Researcher: The target is isopentenyl-diphosphate delta-isomerase from Sphingobacterium: MIVEEYVILVDQDDREIGEMEKQEAHLQNKKHRAFSVFLLDASGNIILQQRADSKYHSPGLWTNACCGHPRPKESTIDAAKRRTFEELAIHIDIEEILQLSYEEELDNGLWENEYDHIFVGRYNQEISNPNPEEVKNLKYIPKEELERDLAENPENYTFWFKLIFPKIKQYLA

The starting design is a 64-residue minibinder: NLVRRRIIATYYYLLNQPNPSKEDWQALIDDTEAELARPGLSDEDRRAFEVALRASRFNYERAQ

In silico complex, binder last:
Amino acid sequence: MIVEEYVILVDQDDREIGEMEKQEAHLQNKKHRAFSVFLLDASGNIILQQRADSKYHSPGLWTNACCGHPRPKESTIDAAKRRTFEELAIHIDIEEILQLSYEEELDNGLWENEYDHIFVGRYNQEISNPNPEEVKNLKYIPKEELERDLAENPENYTFWFKLIFPKIKQYLA
Amino acid sequence: NLVRRRIIATYYYLLNQPNPSKEDWQALIDDTEAELARPGLSDEDRRAFEVALRASRFNYERAQ
């Protein structure tokens, strides 16, 4: 039996109303707390990850530096730092800049129904040891180039990245 | 509930296969319908099986 990971169920105002196993929450379209981490390098390039092909949600697609969920009784910023370390093997300093909610049915019958806490930070060192079970590749991309690629190749990006990036791009130098 | 967990795990297993067949999805549909037919289901389990059934049928229609 796999050790189950739980997420925090929330209402539309991010009030905690329960907890549920992660896979079940995504199958049952239950709103749960989440985070998205956006990182810039020293040159102001946006750091993107390509999700590993083994991921259940949006495998192989490009997205912000890290996404995930706080566990029950875990603060959202602690979860963001924990997952970024687990996926990218780095320690980050981040600031929450925005909260937003989204609900999207995926083409595989699962749902992304999240109250998302959005964090921004800078990471000026090399990311040399990303976890290959989570991250297929990394890309450092100037903001203008990213905007063009999103317009020309939107199918290469996760739906939440396409939703979030326009709302927060002014916070990304 | 171990049975509920197994059905959800099977759903995710099928999603990770390169080309799951209608037969593969039908087997999960059949298992899920069998669980829904059992007496004494909690409301929570019933709702979860109903959602899994709907989702499995969604993927069945798209499979080959």

Where do they meet?

Modeller: Every structure and effect described here comes from prediction, not measurement. The site includes a target helix bearing Q23, E24, L27 and Q28, and a stretch of strand and loop from E105 to W111. On binder helix 1, R4 and R5 form salt bridges with target E24 and E4, while I8, Y11, Y12 and L15 supply packing. On helix 3, V51 meets target L27, and F58 and N59 lie by target N108.

Researcher: With that as the baseline, what does Y11->L do?

Modeller: It is strongly disfavored by the calculation. Binder Y11 rests against target L27 and L110 and hydrogen-bonds to the N108 backbone. Leucine is shorter and lacks the hydroxyl, which may matter, but this candidate cannot be placed reliably, so its contacts are unknown.

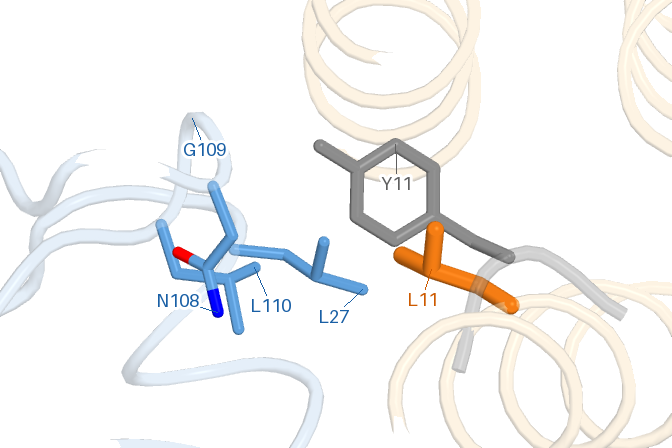
Y11->L, with the old side chain gray, the new one orange, and target L27, N108, G109 and L110 blue. In every panel, a dashed line is a polar contact in that particular model; the text goes by what most predictions agree on, which may be fewer bonds.

Researcher: What about Y12->F with N16->M, both on helix 1?

Modeller: The pair is predicted to be neutral, so the baseline stays. F12 keeps the packing against target Q23, Y56 and L110 but loses the hydrogen bond to the Q23 backbone. M16 settles against target Y56, which N16 only grazes, and binder R5 loses its hydrogen bond to target Y6. Gains and losses may cancel.

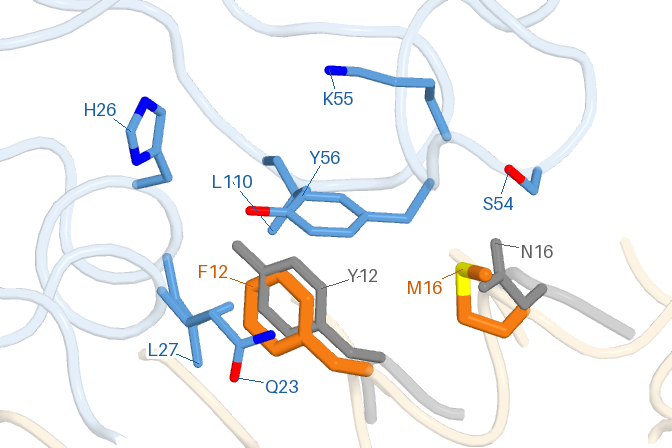
Y12->F and N16->M near target Q23, S54, Y56 and L110.

Researcher: And R5->Y?

Modeller: Affinity is expected to hold steady, and R5 is retained. The salt bridge to target E4 and hydrogen bond to Y6 disappear, while binder Y5 and A9 both meet target I2. Nonpolar contact apparently compensates.

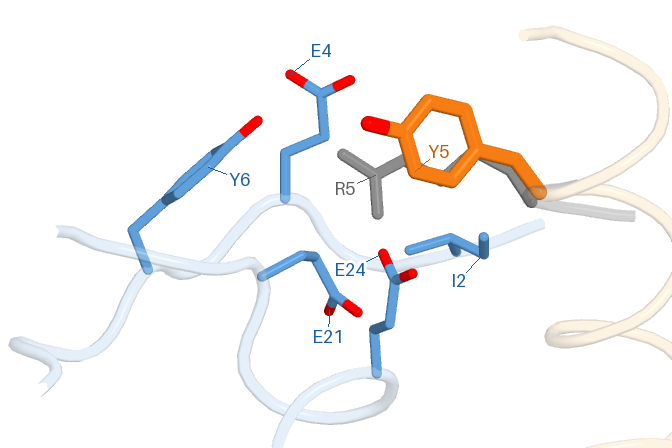
R5->Y beside target I2, E4 and Y6.

Researcher: Suppose Y12->F comes with R62->K.

Modeller: The calculation shows no preference, and neither is adopted. On helix 3, K62 hydrogen-bonds to the target D107 backbone, where arginine has no lasting contact. F12 again gives up its hydrogen bond, while binder R5 loses its bond to target Y6 and binder Y11 its packing against target L110.

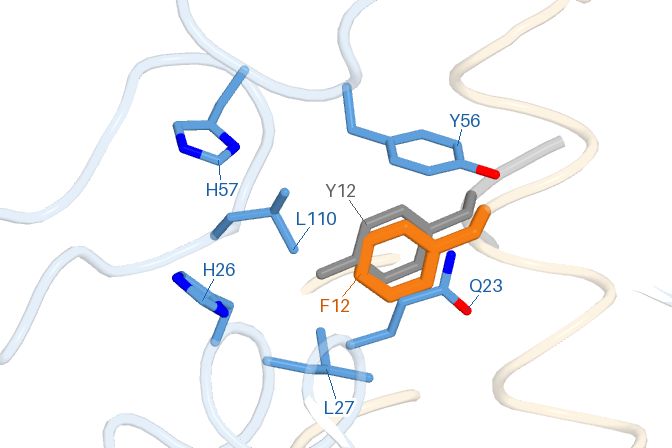
Y12->F among target Q23, Y56 and L110.

Researcher: How does F58->I fare with R62->K?

Modeller: This candidate is favored by the calculation and becomes the baseline. F58 lies against target D107, N108 and G109, whereas I58 only brushes that stretch. K62 again bonds to the D107 backbone. Shedding a bulky ring may let helix 3 sit more comfortably, though neither substitution can take sole credit.

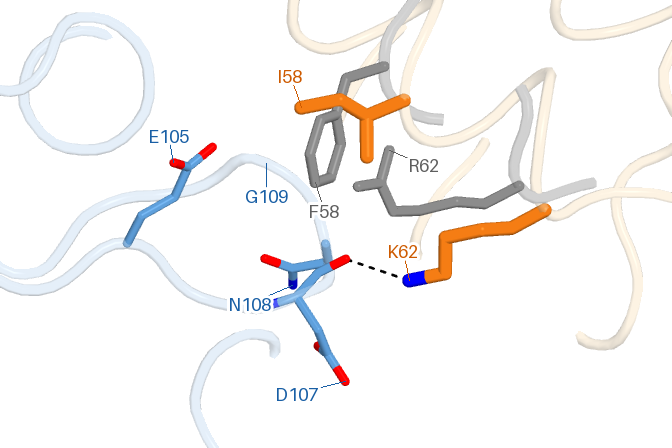
F58->I and R62->K beside target E105, D107, N108 and G109.

Researcher: What happens with V51->A?

Modeller: It is expected to enhance affinity and is carried forward. Valine contacts target L27, but alanine meets both L27 and Q28, and binder R5 gains packing against target E4. A smaller side chain reaching more residues suggests that the helices can approach more closely.

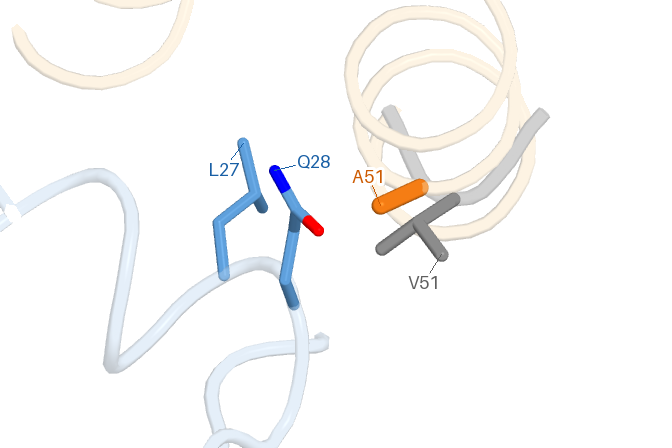
V51->A facing target L27 and Q28.

Researcher: And A48->Q, a turn earlier on helix 3?

Modeller: That is predicted to be deleterious, so A48 stays. Alanine skims target E24 and Q28, while glutamine presses against both, and binder N16 loses its packing against target Y56. The added bulk may shift the binder at a cost elsewhere.

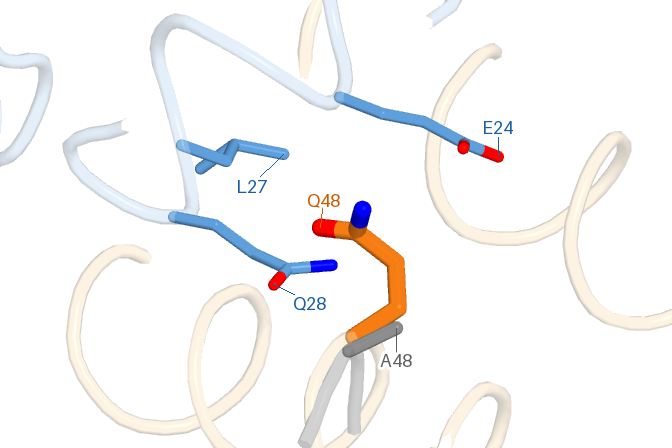
A48->Q near target E24, L27 and Q28.

Researcher: What about N59->H with K62->H?

Modeller: Together they are expected to reduce affinity sharply and are dropped. H59 preserves the hydrogen bond to the target N108 backbone and adds packing there, while H62 loses lysine's bond to target D107. Either the ring at 59 or the missing bond could be responsible.

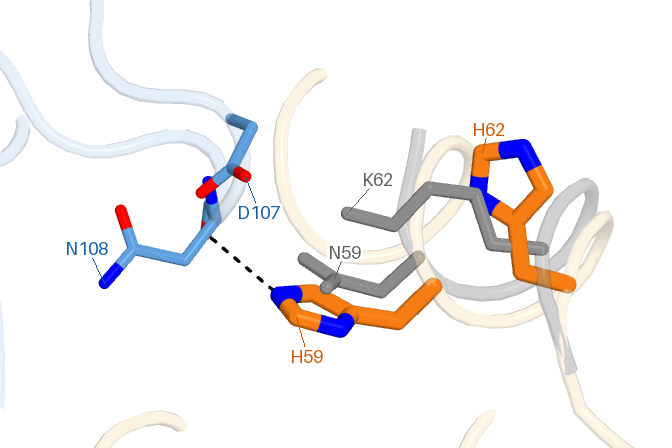
N59->H and K62->H beside target D107 and N108.

Researcher: How about Q26->R with A51->V?

Modeller: The calculation strongly disfavors them, leaving the baseline intact. Binder position 26, on helix 2, makes no persistent target contact with either side chain. V51 loses target Q28, and binder R5 loses its packing against target E4. This mirrors V51->A and points to valine, though R26 could contribute.

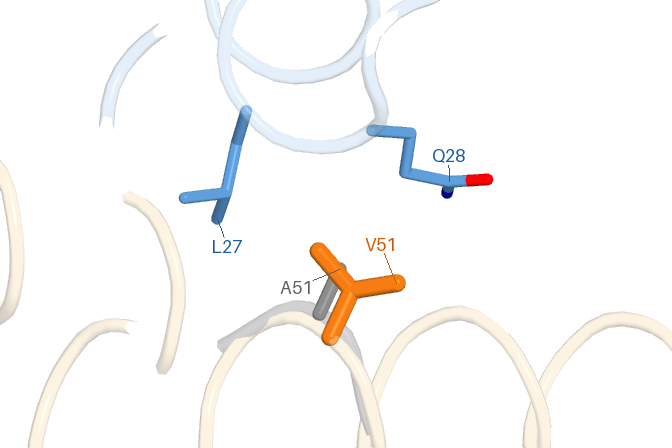
A51->V facing target L27 and Q28.

Researcher: And R5->T with A55->L?

Modeller: This candidate is predicted to be highly deleterious and is set aside. In the baseline, R5 pairs with target E4, and A55 on helix 3 sits against target G109. Threonine cannot form a salt bridge, and leucine may be too large so near the target backbone. With no dependable bound structure, both explanations remain tentative.

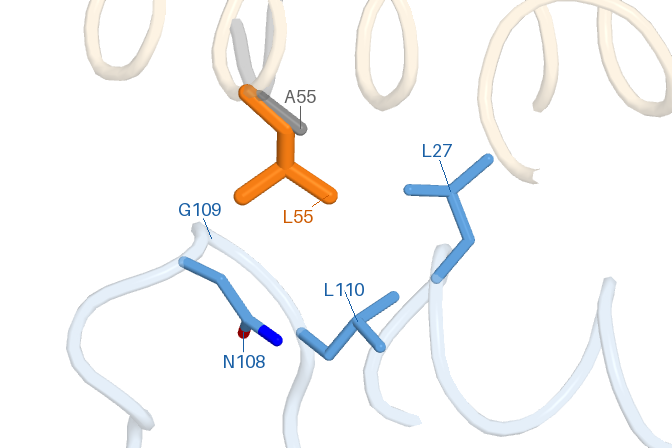
A55->L laid onto the baseline's pose, with target L27, N108, G109 and L110.

Researcher: What does Y11->L do on the present baseline?

Modeller: Here it is predicted to be beneficial, and it joins the baseline. L11 keeps contact with target L27 while giving up L110 and the N108 hydrogen bond, so contacts alone do not explain the gain. Unlike the first candidate, this one carries A51, I58 and K62. Perhaps they seat the binder in a way that suits a smaller nonpolar residue at 11.

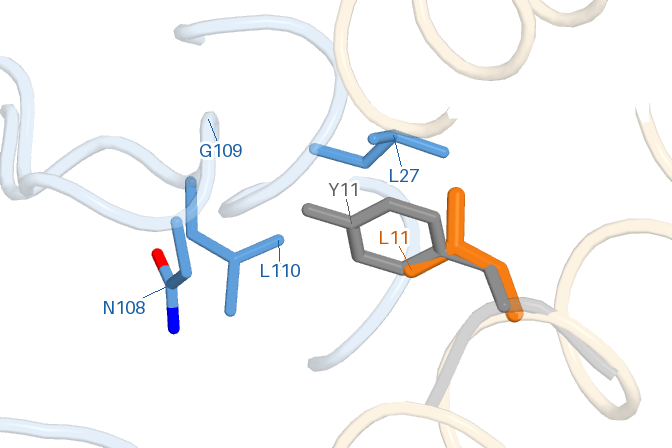
Y11->L near target L27, N108, G109 and L110.

Researcher: What about N59->H alone?

Modeller: It is heavily disfavored by the calculation, and N59 remains. Both side chains hydrogen-bond to the target N108 backbone, and histidine adds packing, so no lost contact accounts for this. Its ring may fit the loop poorly, which could also explain the double-histidine result.

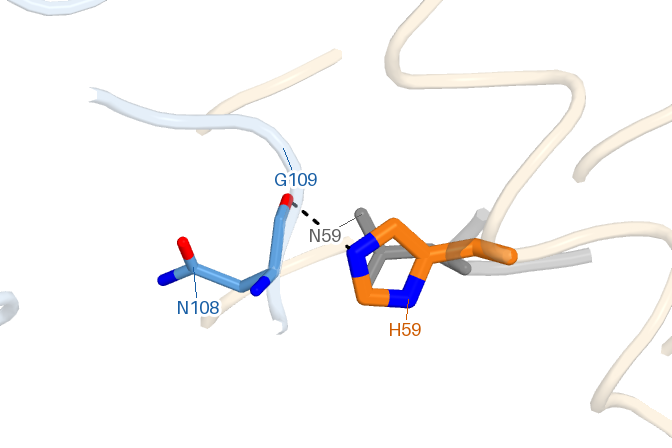
N59->H beside target N108 and G109.

Researcher: And Y12->F alone?

Modeller: The prediction is neutral, so Y12 stays. Either ring lies against target Q23, Y56 and L110. Only the hydroxyl's bond to the Q23 backbone goes, suggesting that it contributes little.

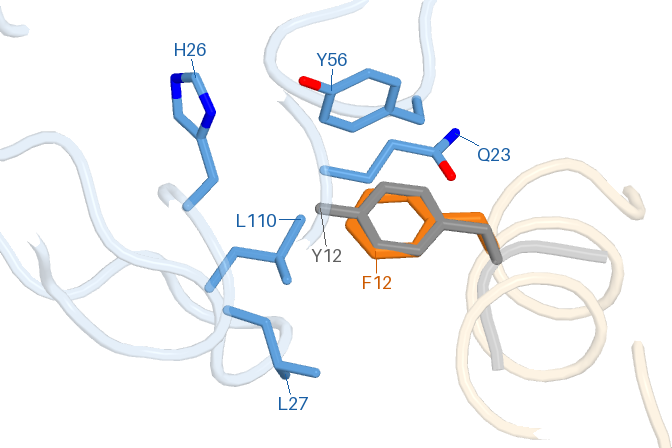
Y12->F with target Q23, H26, L27, Y56 and L110.

Researcher: How does R54->I fare?

Modeller: Predicted affinity hardly moves, and the baseline is unchanged. From helix 3, R54 makes only glancing contact with target E105, G109 and W111, and isoleucine has no regular partner. The position seems peripheral.

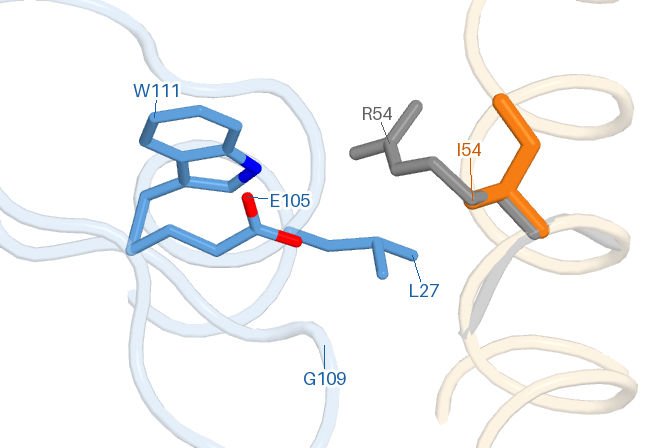
R54->I near target E105, G109 and W111.

Researcher: What if A51->V is combined with I58->F?

Modeller: That is expected to reduce affinity greatly, so neither is kept. A51 nestles against target L27 and Q28, and I58 lightly touches the stretch around target D107. With both enlarged, no trustworthy binding arrangement emerges. This candidate differs from the first only by K62, suggesting that L11 needs the smaller residue at 51, 58 or both.

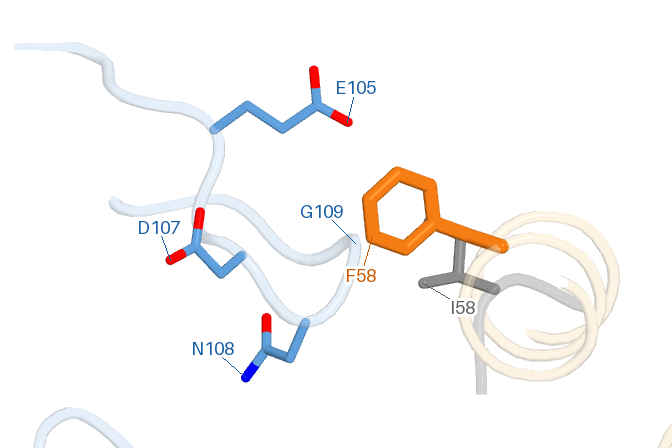
I58->F with target E105, D107, N108 and G109.

Researcher: And A51->S?

Modeller: It is predicted to be neutral, and alanine stays. Serine maintains the contacts with target L27 and Q28. Taken with valine, this suggests that small size matters more here than a purely nonpolar side chain.

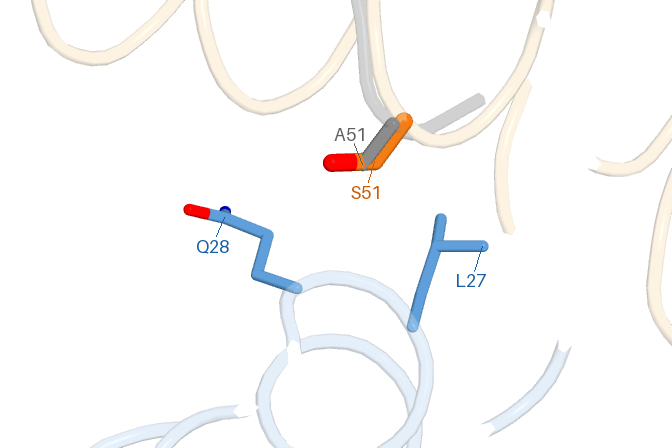
A51->S facing target L27 and Q28.

Researcher: What does K62->N do?

Modeller: The calculation neither favors nor disfavors it, so K62 remains. Asparagine scarcely reaches target D107 and loses the backbone hydrogen bond. That bond therefore appears dispensable on this baseline.

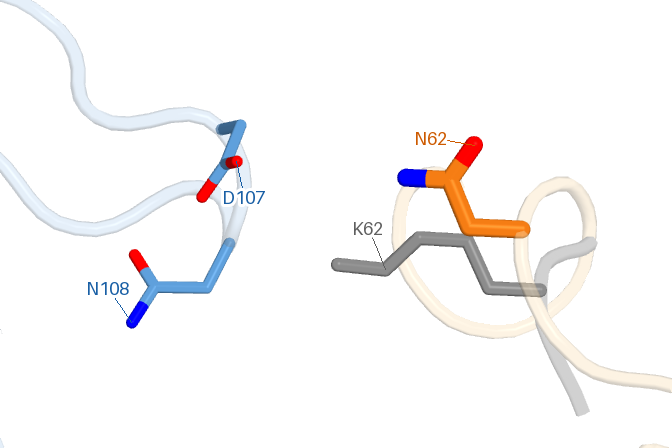
K62->N beside target D107 and N108.

Researcher: How about L15->Y with A55->S?

Modeller: The pair is predicted to be strongly deleterious and is not adopted. Y15 touches target N108 and L110 as leucine does, while S55 keeps target G109 and adds a hydrogen bond to the N108 backbone. These contacts do not explain the loss. Crowding or the cost of burying a hydroxyl might, but the substitutions cannot be judged separately.

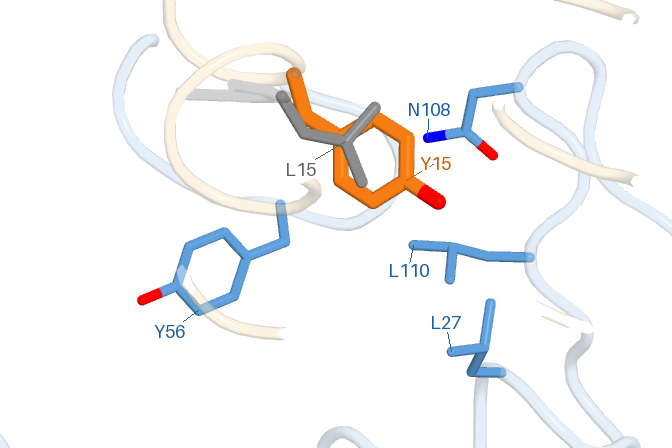
L15->Y among target L27, Y56, N108 and L110.

Researcher: And Y12->I?

Modeller: It is expected to leave affinity about the same, and the baseline stands. Isoleucine retains packing against target Q23 but loses Y56, L110 and the hydrogen bond. Even the aromatic ring seems optional.

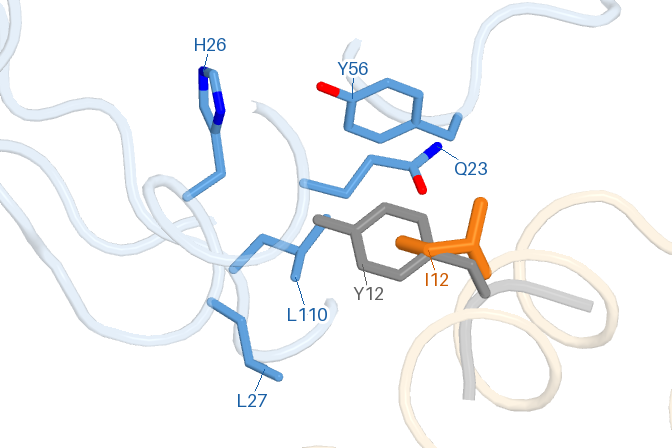
Y12->I near target Q23, Y56 and L110.

Researcher: Which candidate ranks best overall?

Modeller: The one carrying Y11->L, V51->A, F58->I and R62->K. It is strongly favored over the starting design, and its interface is predicted with confidence: NLVRRRIIATLYYLLNQPNPSKEDWQALIDDTEAELARPGLSDEDRRAFEAALRASRINYEKAQ

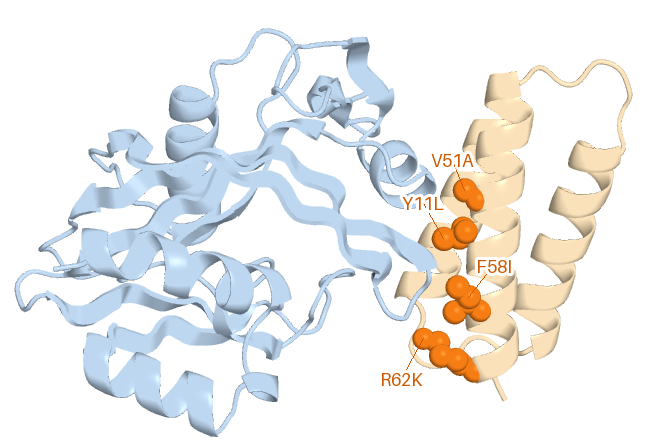
The whole final complex, with the target pale blue, the binder pale orange and side chains that differ from the start as orange spheres.

Researcher: So what does this target want from a binder?

Modeller: The predictions favor a nonpolar face on helix 1, with I8 and L11 against target L27, and L15 against target N108 and L110. Leucine at 11 is preferred only alongside the trimmed helix 3. Binder R4 and R5 pair with target E24 and E4, although tyrosine serves about as well at 5.

On helix 3, they favor compact side chains: alanine at 48 and alanine or serine at 51 facing the target helix, and asparagine at 59 bonding to the target N108 backbone. Alanine at 55 and isoleucine at 58 fit this pattern, though their support, like that for L15, comes only from paired substitutions. Binder positions 12, 54 and 62 tolerate some variation.

The calculations argue against glutamine at 48, valine at 51 and histidine at 59, and suggest caution in enlarging 15, 55 or 58. Against this surface, they tend to favor a close fit of small side chains over extra contacts from larger ones.